The target was a DNA-binding transcriptional regulator of the HxlR family, from Bacillota.

Target sequence: MAKKKSEFENPYEEKCSIVYAMSLIGAKWKIPVLWHLAHYEILHYNELKRHLKGVTNTVLTRCLRELEQDSIVLRKSDGSVPPSVTYELTDLGKELIPALNGLYKWGDDHKTNASKI

Starting nanobody, numbered sequentially rather than by an antibody scheme: QVQLVESGGGMVQPGGSLRLSCAASGFKLGFDEMSWVRRAPGKGPEWVSTIKPFSDDTNYADSVKGRFTISRDNAKNTLYLQMNSLKPEDTALYYCAARFPLGSPLHWGQGTQVTVSS

This is the structural model for those sequences.
Amino acid sequence: MAKKKSEFENPYEEKCSIVYAMSLIGAKWKIPVLWHLAHYEILHYNELKRHLKGVTNTVLTRCLRELEQDSIVLRKSDGSVPPSVTYELTDLGKELIPALNGLYKWGDDHKTNASKI
Amino acid sequence: QVQLVESGGGMVQPGGSLRLSCAASGFKLGFDEMSWVRRAPGKGPEWVSTIKPFSDDTNYADSVKGRFTISRDNAKNTLYLQMNSLKPEDTALYYCAARFPLGSPLHWGQGTQVTVSS
Repeated sequence: MAKKKSEFENPYEEKCSIVYAMSLIGAKWKIPVLWHLAHYEILHYNELKRHLKGVTNTVLTRCLRELEQDSIVLRKSDGSVPPSVTYELTDLGKELIPALNGLYKWGDDHKTNASKI
Repeated sequence: QVQLVESGGGMVQPGGSLRLSCAASGFKLGFDEMSWVRRAPGKGPEWVSTIKPFSDDTNYADSVKGRFTISRDNAKNTLYLQMNSLKPEDTALYYCAARFPLGSPLHWGQGTQVTVSS
């Protein structure tokens, strides 16, 4: 976070569960990262970047760091020289995929029928 | 590395049945539009059937409708083609195919031979 949270945050205010989910995966590139890791299982940084046309190194690195901090993505280093680093979904990250399948299907159905909306 | 390996071909008499399998590795095939394509002797490739990602939506070439069924088992990461009421004109090398992403060349396996003869 760029700014420290207020210590006066109301403890009785409950966030909607969808707002909570968006706080974890709502940034532009996070869902695309999760999707490709679910699709290809394990990817190196540059392999993942090639799948994500238009993402910068700065943005992708931040995206992966945040997903790792939230325990959604697992970063592995194999100890080789030079180091080989891979990314994959954790069990928590994999639990998100059924919901993303629904979003994918909605998107696929409506991108071909855009004139109807 | 993405790999597709077809199996289950063989020789069968007209009217017979075969089930083809296509084992995928390096990706989860439920994410992709998967197809069966065949190449008969002296002919170019002919589309047989397609199954859409995350659904049971299937399409078939007219020549195989009612006789062939495409399906998949995501847990086994395997695509299937059940072929019933086989005819001599179904004789071909059968490939499973995937396209990632849209506009990319098809990824093909090595194929499995189906021969239907008396």

All structures and binding changes described here were predicted by computer, not observed in experiments.

The first variant changed the nanobody's Asp32 to Gln and Met34 to Ser, both in CDR1. Asp32 had hydrogen-bonded to target His39, while Met34 had no consistent contact. The variant ranked far lower than the starting design, which remained the reference, the best design so far. It could not be placed reliably on the target. Glutamine may have been too long to keep the hydrogen bond, or losing a usually buried methionine may have unsettled the fold.

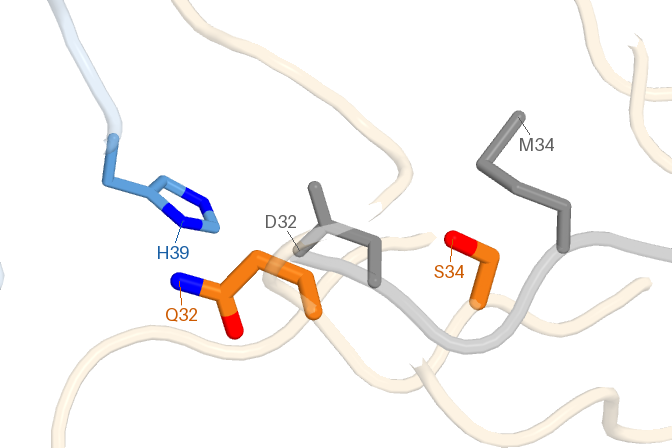
Asp32 to Gln and Met34 to Ser with target His39, showing old side chains in gray, new ones in orange and the target in blue. Only one of the repeated predictions is pictured each time, with dashes for its possible hydrogen bonds; the description keeps to bonds found in a majority of the models.

Asp32 to Leu was paired with Phe54 to Ser in CDR2. The aspartate had bonded to target His39, and the phenylalanine had rested against target Trp35, Asn101 and Tyr104. This was predicted to be strongly deleterious, and no dependable pose emerged. Leucine's side chain cannot hydrogen-bond and serine offers little packing surface, so either could have been responsible.

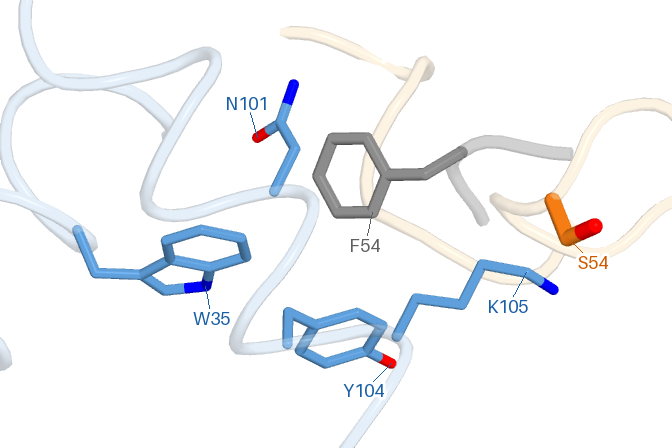
Phe54 to Ser, overlaid on the reference pose, with target Trp35, Asn101 and Tyr104.

Asp32 to Met again replaced the partner of target His39, this time with Ser55 to Gly at a noncontacting CDR2 position. The pair scored far below the reference and left the binding mode uncertain. Loss of the polar contact was a plausible cause, although glycine could also have loosened CDR2.

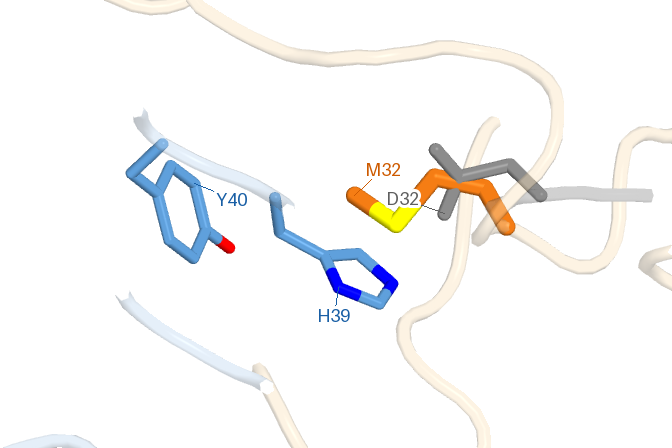
Asp32 to Met beside target His39 and Tyr40.

Elsewhere in CDR1, Phe27 to Gln came with Lys28 to Val. Phe27 had lain against target His39 and Tyr40. Lys28 had made a backbone-to-backbone hydrogen bond with that histidine, plus packing and a salt bridge with target Glu41. The variant ranked much lower. No convincing complex was found, perhaps because an aromatic contact and a charge pair were removed together.

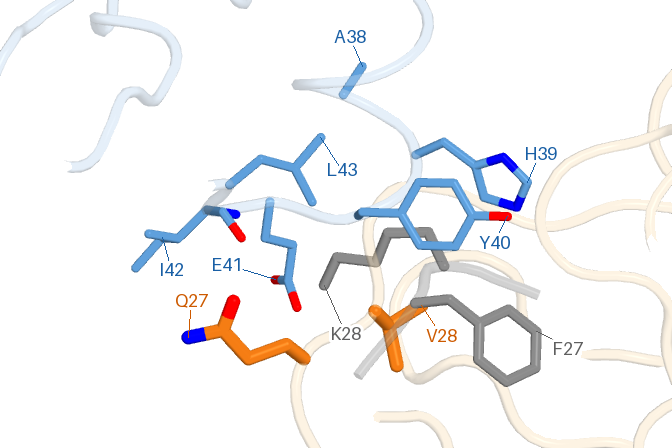
Phe27 to Gln and Lys28 to Val, overlaid on the reference pose, near target His39, Tyr40 and Glu41.

Gly30 to Asp in CDR1 and Leu106 to Val in CDR3 altered two residues with no regular target contact. The combination was predicted to be beneficial and became the reference. Neither new residue engaged the target, but nanobody Val2 now met target Tyr40, nanobody Phe31 reached target Ile97, and nanobody Lys52 formed a salt bridge with target Asp108. The salt bridge from Lys28 to target Glu41 disappeared. The benefit was probably indirect, through a shift in how the loops sat.

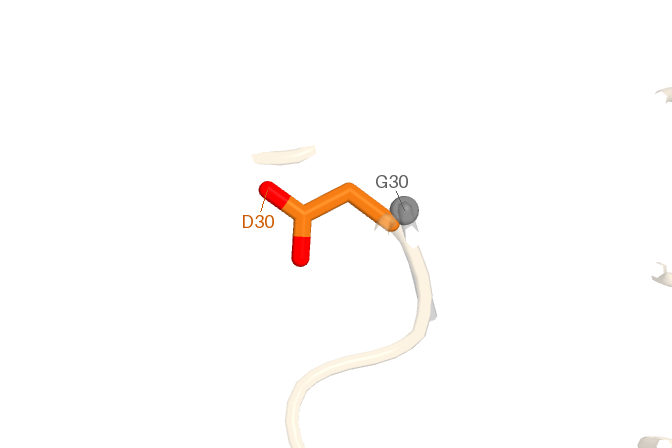
Gly30 to Asp, with no target residue close enough to draw.

Next came Lys28 to His and Asp32 to Thr. Both original residues had hydrogen-bonded to target His39, the lysine through its backbone, and the lysine had also leaned on target Glu41. This variant scored far below the reference, without a trustworthy pose. Threonine can hydrogen-bond, but its branched, uncharged side chain may have been a poor stand-in for aspartate. The new histidine could also have contributed.

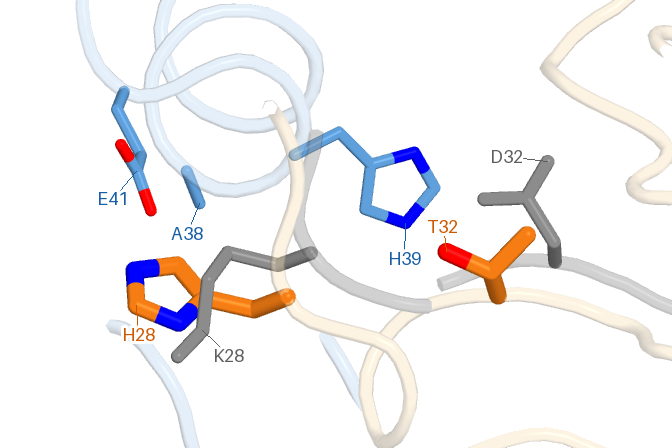
Lys28 to His and Asp32 to Thr with target Ala38, His39 and Glu41.

Asp57 to Gln in CDR2 was combined with Gly103 to Asp in CDR3, neither position having had a lasting contact. The variant ranked higher, and both substitutions were carried forward. Asp103 hydrogen-bonded to target His36, Tyr40 and His51 and also packed against that last histidine, whereas Gln57 only grazed target Asp109. Target Tyr40 gained packing from nanobody Phe100 and lost a hydrogen bond from nanobody Ser104. A carboxylate suits a cluster of hydrogen-bond donors, which made Asp103 the likelier contributor, though it was not tested alone.

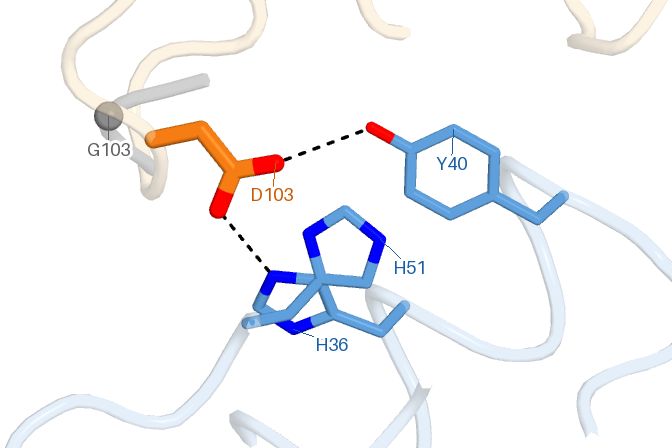
Gly103 to Asp among target His36, Tyr40 and His51.

Phe54 to Ala and Phe100 to Gln exchanged two aromatic residues. Phe54 had contacted target Trp35, Asn101 and Tyr104, and Phe100 in CDR3 had nestled among target Trp35, His36, His39 and Tyr40. The pair was predicted to be highly deleterious. The complex could not be modelled with confidence, plausibly because neither replacement could cover the target's aromatic surface as a ring did.

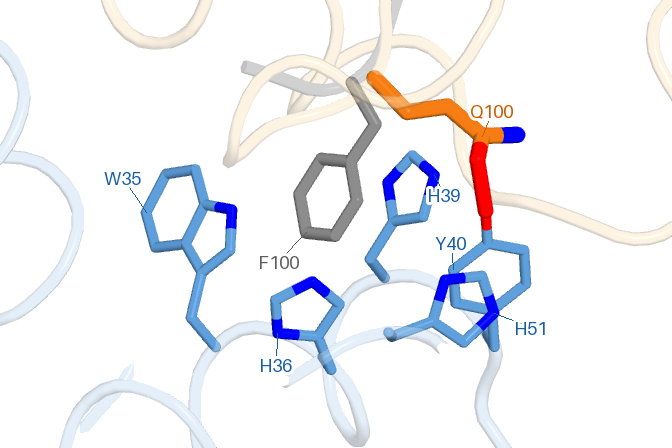
Phe100 to Gln with target Trp35, His36, His39 and Tyr40.

Phe54 to Tyr added a hydroxyl to the ring facing target Trp35, Asn101 and Tyr104, while Asp103 to Leu replaced the partner of target His36, Tyr40 and His51. The result ranked far lower and had no well-defined pose. Leucine could not have kept the aspartate's side-chain hydrogen bonds, so whether tyrosine alone would have been tolerated stayed unknown.

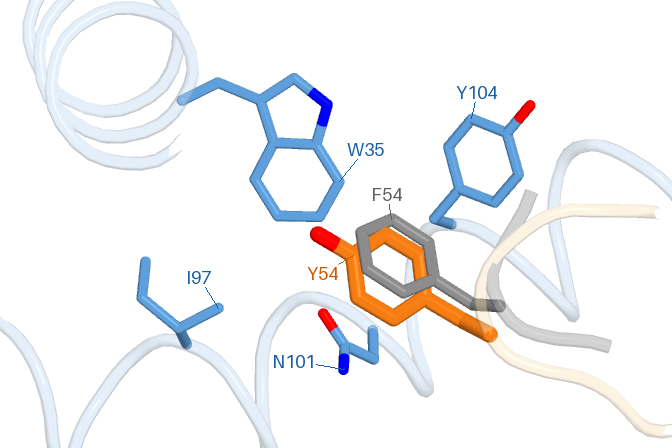
Phe54 to Tyr near target Trp35, Ile97, Asn101 and Tyr104.

Asp32 to Gln reappeared, now with Pro101 to Gly in CDR3. Asp32 had bonded to and packed against target His39, and Pro101 had just brushed target Tyr104. The variant scored far below the reference, and its placement was unreliable. A second poor result with glutamine suggested that the short acidic side chain mattered, but a more flexible CDR3 was another possible cause.

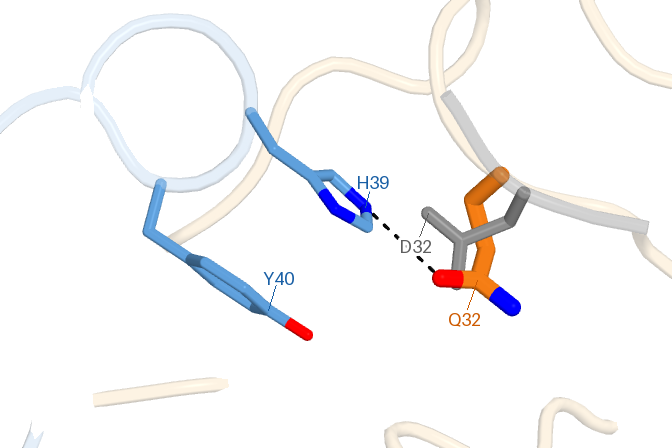
Asp32 to Gln beside target His39 and Tyr40.

Ser104 to Asp and Pro105 to Gly changed adjacent CDR3 residues that had no persistent target contact in the reference. This variant scored above the reference and replaced it. Asp104 made only glancing contact with target Lys53, and Gly105 had no stable partner. Such sparse contacts did not explain the gain, though charge attraction or a more relaxed loop might have helped.

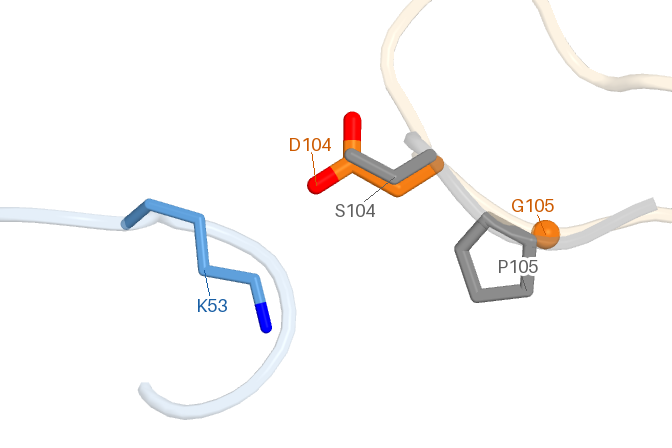
Ser104 to Asp and Pro105 to Gly near target Lys53.

Lys28 to Gly was tried with Asp104 to Glu. The lysine had packed against target Glu41 and bonded to the backbone of target His39, while the aspartate had skimmed target Lys53. The variant ranked much lower. Gly28 kept the backbone bond but lost the packing, and Glu104 found no regular partner, although nanobody Pro101 settled against target Tyr104. Lost side-chain contacts or a floppier CDR1 could have accounted for the drop.

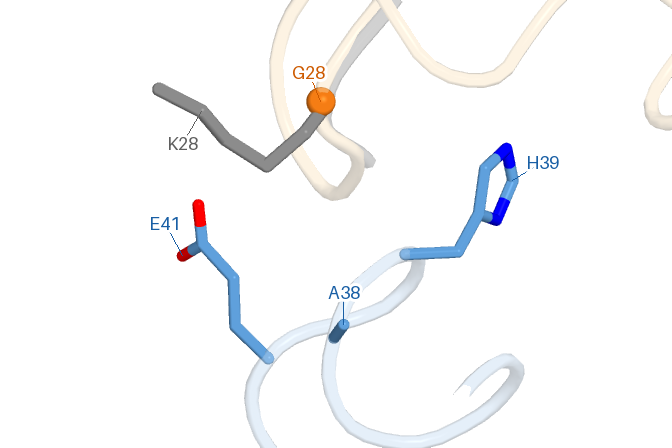
Lys28 to Gly with target Ala38, His39 and Glu41.

Phe27 to His and Phe100 to Gly changed two rings that had shared target His39 and Tyr40, with Phe100 also touching target Trp35 and His36. They were predicted to be severely deleterious, and no credible pose resulted. Glycine presumably left a gap, while histidine offered a smaller, more polar ring.

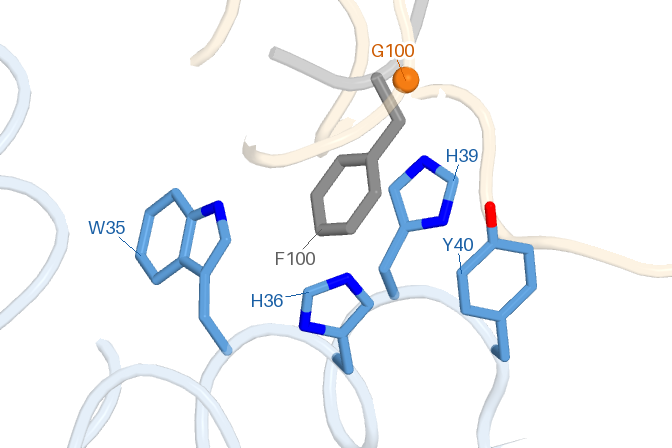
Phe100 to Gly with target Trp35, His36, His39 and Tyr40.

Ser55 to Glu accompanied Phe100 to Asn. The serine had lacked a steady partner, and the ring had sat among target Trp35, His36, His39 and Tyr40. This pair scored far below the reference. Glu55 made no consistent contact, while Asn100 hydrogen-bonded to target His39 and Tyr40 but kept packing only with His39. Nanobody Pro101 gained packing against target Tyr104, but Asp32 lost its packing with target His39, and Phe54 lost a backbone hydrogen bond to target Lys105. The new polar bonds apparently did not make up for broad aromatic contact.

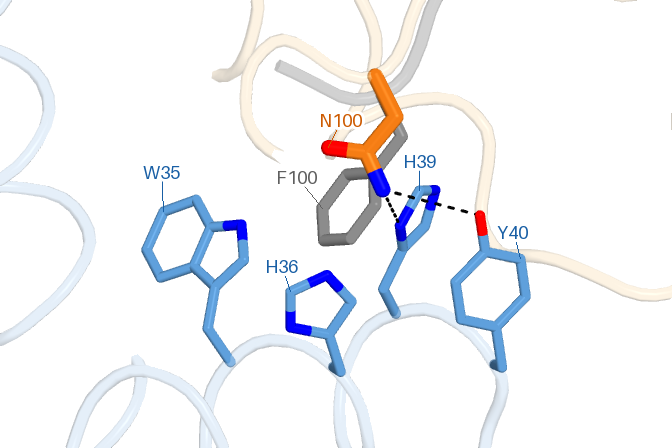
Phe100 to Asn facing target Trp35, His36, His39 and Tyr40.

Phe31 to Pro in CDR1 was joined by Leu102 to His in CDR3. Phe31 had covered target Trp35, Ala38, His39 and Ile97, and Leu102 had touched target Trp35 and His36. The variant ranked far lower, with its orientation unresolved. Both substitutions probably weakened the hydrophobic cover around the target tryptophan, and proline may also have distorted CDR1.

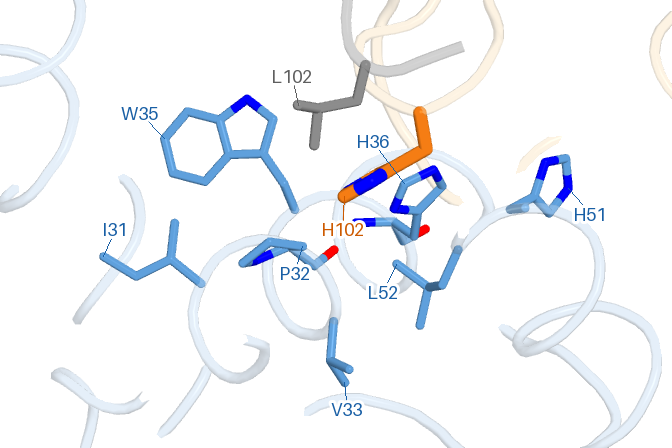
Leu102 to His, overlaid on the reference pose, near target Pro32, Trp35 and His36.

Asp32 to His and Pro101 to Ala revisited the hydrogen bond to target His39 and the faint contact with target Tyr104, respectively. Together they were predicted to be strongly deleterious, and no reliable complex was obtained. Histidine is bulkier than aspartate and lacks its negative charge, which may have spoiled the fit, although the proline's share was again unknown.

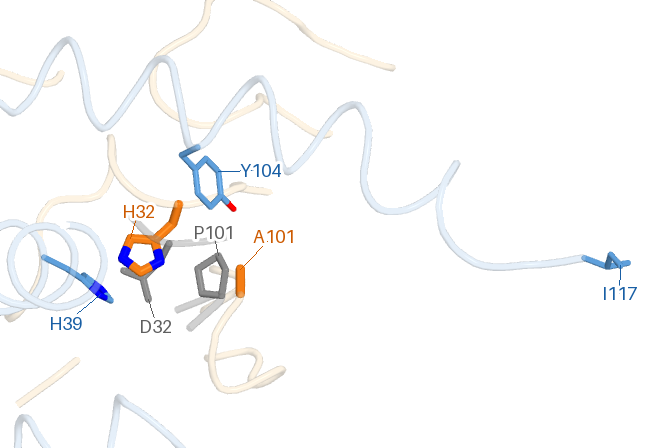
Asp32 to His and Pro101 to Ala with target His39 and Tyr104.

Asp103 to Gly and Gly105 to Pro restored two starting residues. Asp103 had bonded to target His36, Tyr40 and His51, while Gly105 had no regular contact. The variant scored below the reference. Gly103 kept none of those bonds, and nanobody Phe100 lost its packing with target Tyr40. Nanobody Asp104 bonded to that tyrosine instead, and nanobody Pro101 and Leu102 gained contacts with target Tyr104 and Pro32, respectively. This supported a role for Asp103, though the returning proline could have mattered too.

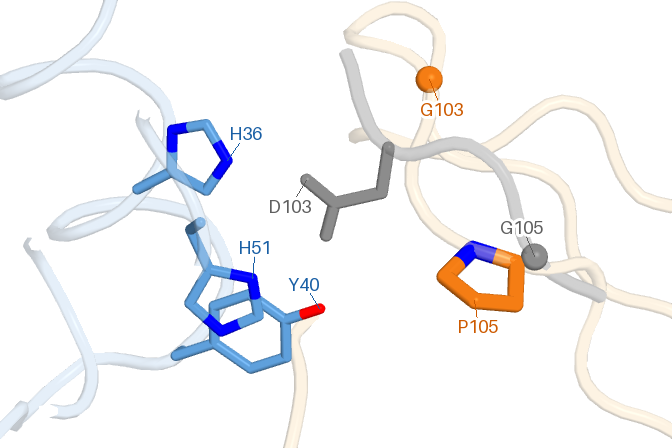
Asp103 to Gly and Gly105 to Pro with target His36, Tyr40 and His51.

The best design overall carried Gly30 to Asp, Asp57 to Gln, Gly103 to Asp, Ser104 to Asp, Pro105 to Gly and Leu106 to Val. It ranked far higher than the starting nanobody, and its interface was predicted with moderate confidence.

Final sequence: QVQLVESGGGMVQPGGSLRLSCAASGFKLDFDEMSWVRRAPGKGPEWVSTIKPFSDQTNYADSVKGRFTISRDNAKNTLYLQMNSLKPEDTALYYCAARFPLDDGVHWGQGTQVTVSS

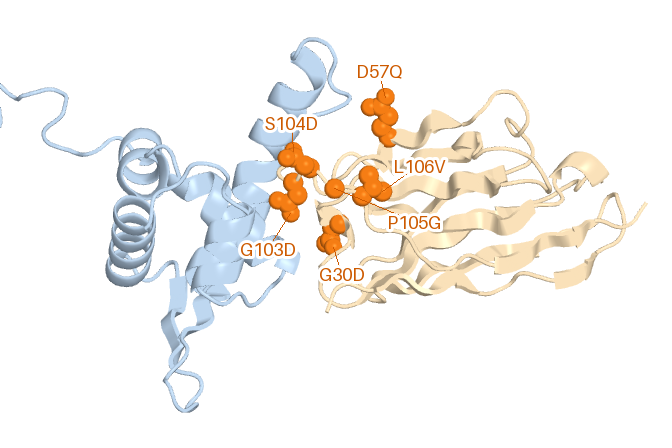
The final complex, with the target in pale blue, the nanobody in pale orange and side chains that differ from the start as orange spheres.

The predictions favored a binder that covered the target's helical, aromatic surface around Trp35, His39, Tyr40 and Tyr104 with large hydrophobic side chains. On the nanobody these were Phe27, Phe31, Phe54, Phe100 and Leu102, supported by Val2 and Pro53. Alongside them, the favored polar contacts were Asp32 facing target His39, Asp103 facing target His36, Tyr40 and His51, and Lys52 paired with target Asp108. Nanobody Lys28 supplied a backbone bond and a long side chain against target Glu41, although its salt bridge appeared dispensable.

Since substitutions always came in pairs, these individual preferences remained inferences. The predictions disfavored variants that made the hydrophobic contacts smaller or more polar, or that replaced nanobody Lys28, Asp32 or Asp103. They favored keeping that core and changing loop positions not yet engaged with the target, where each improving pair introduced an aspartate.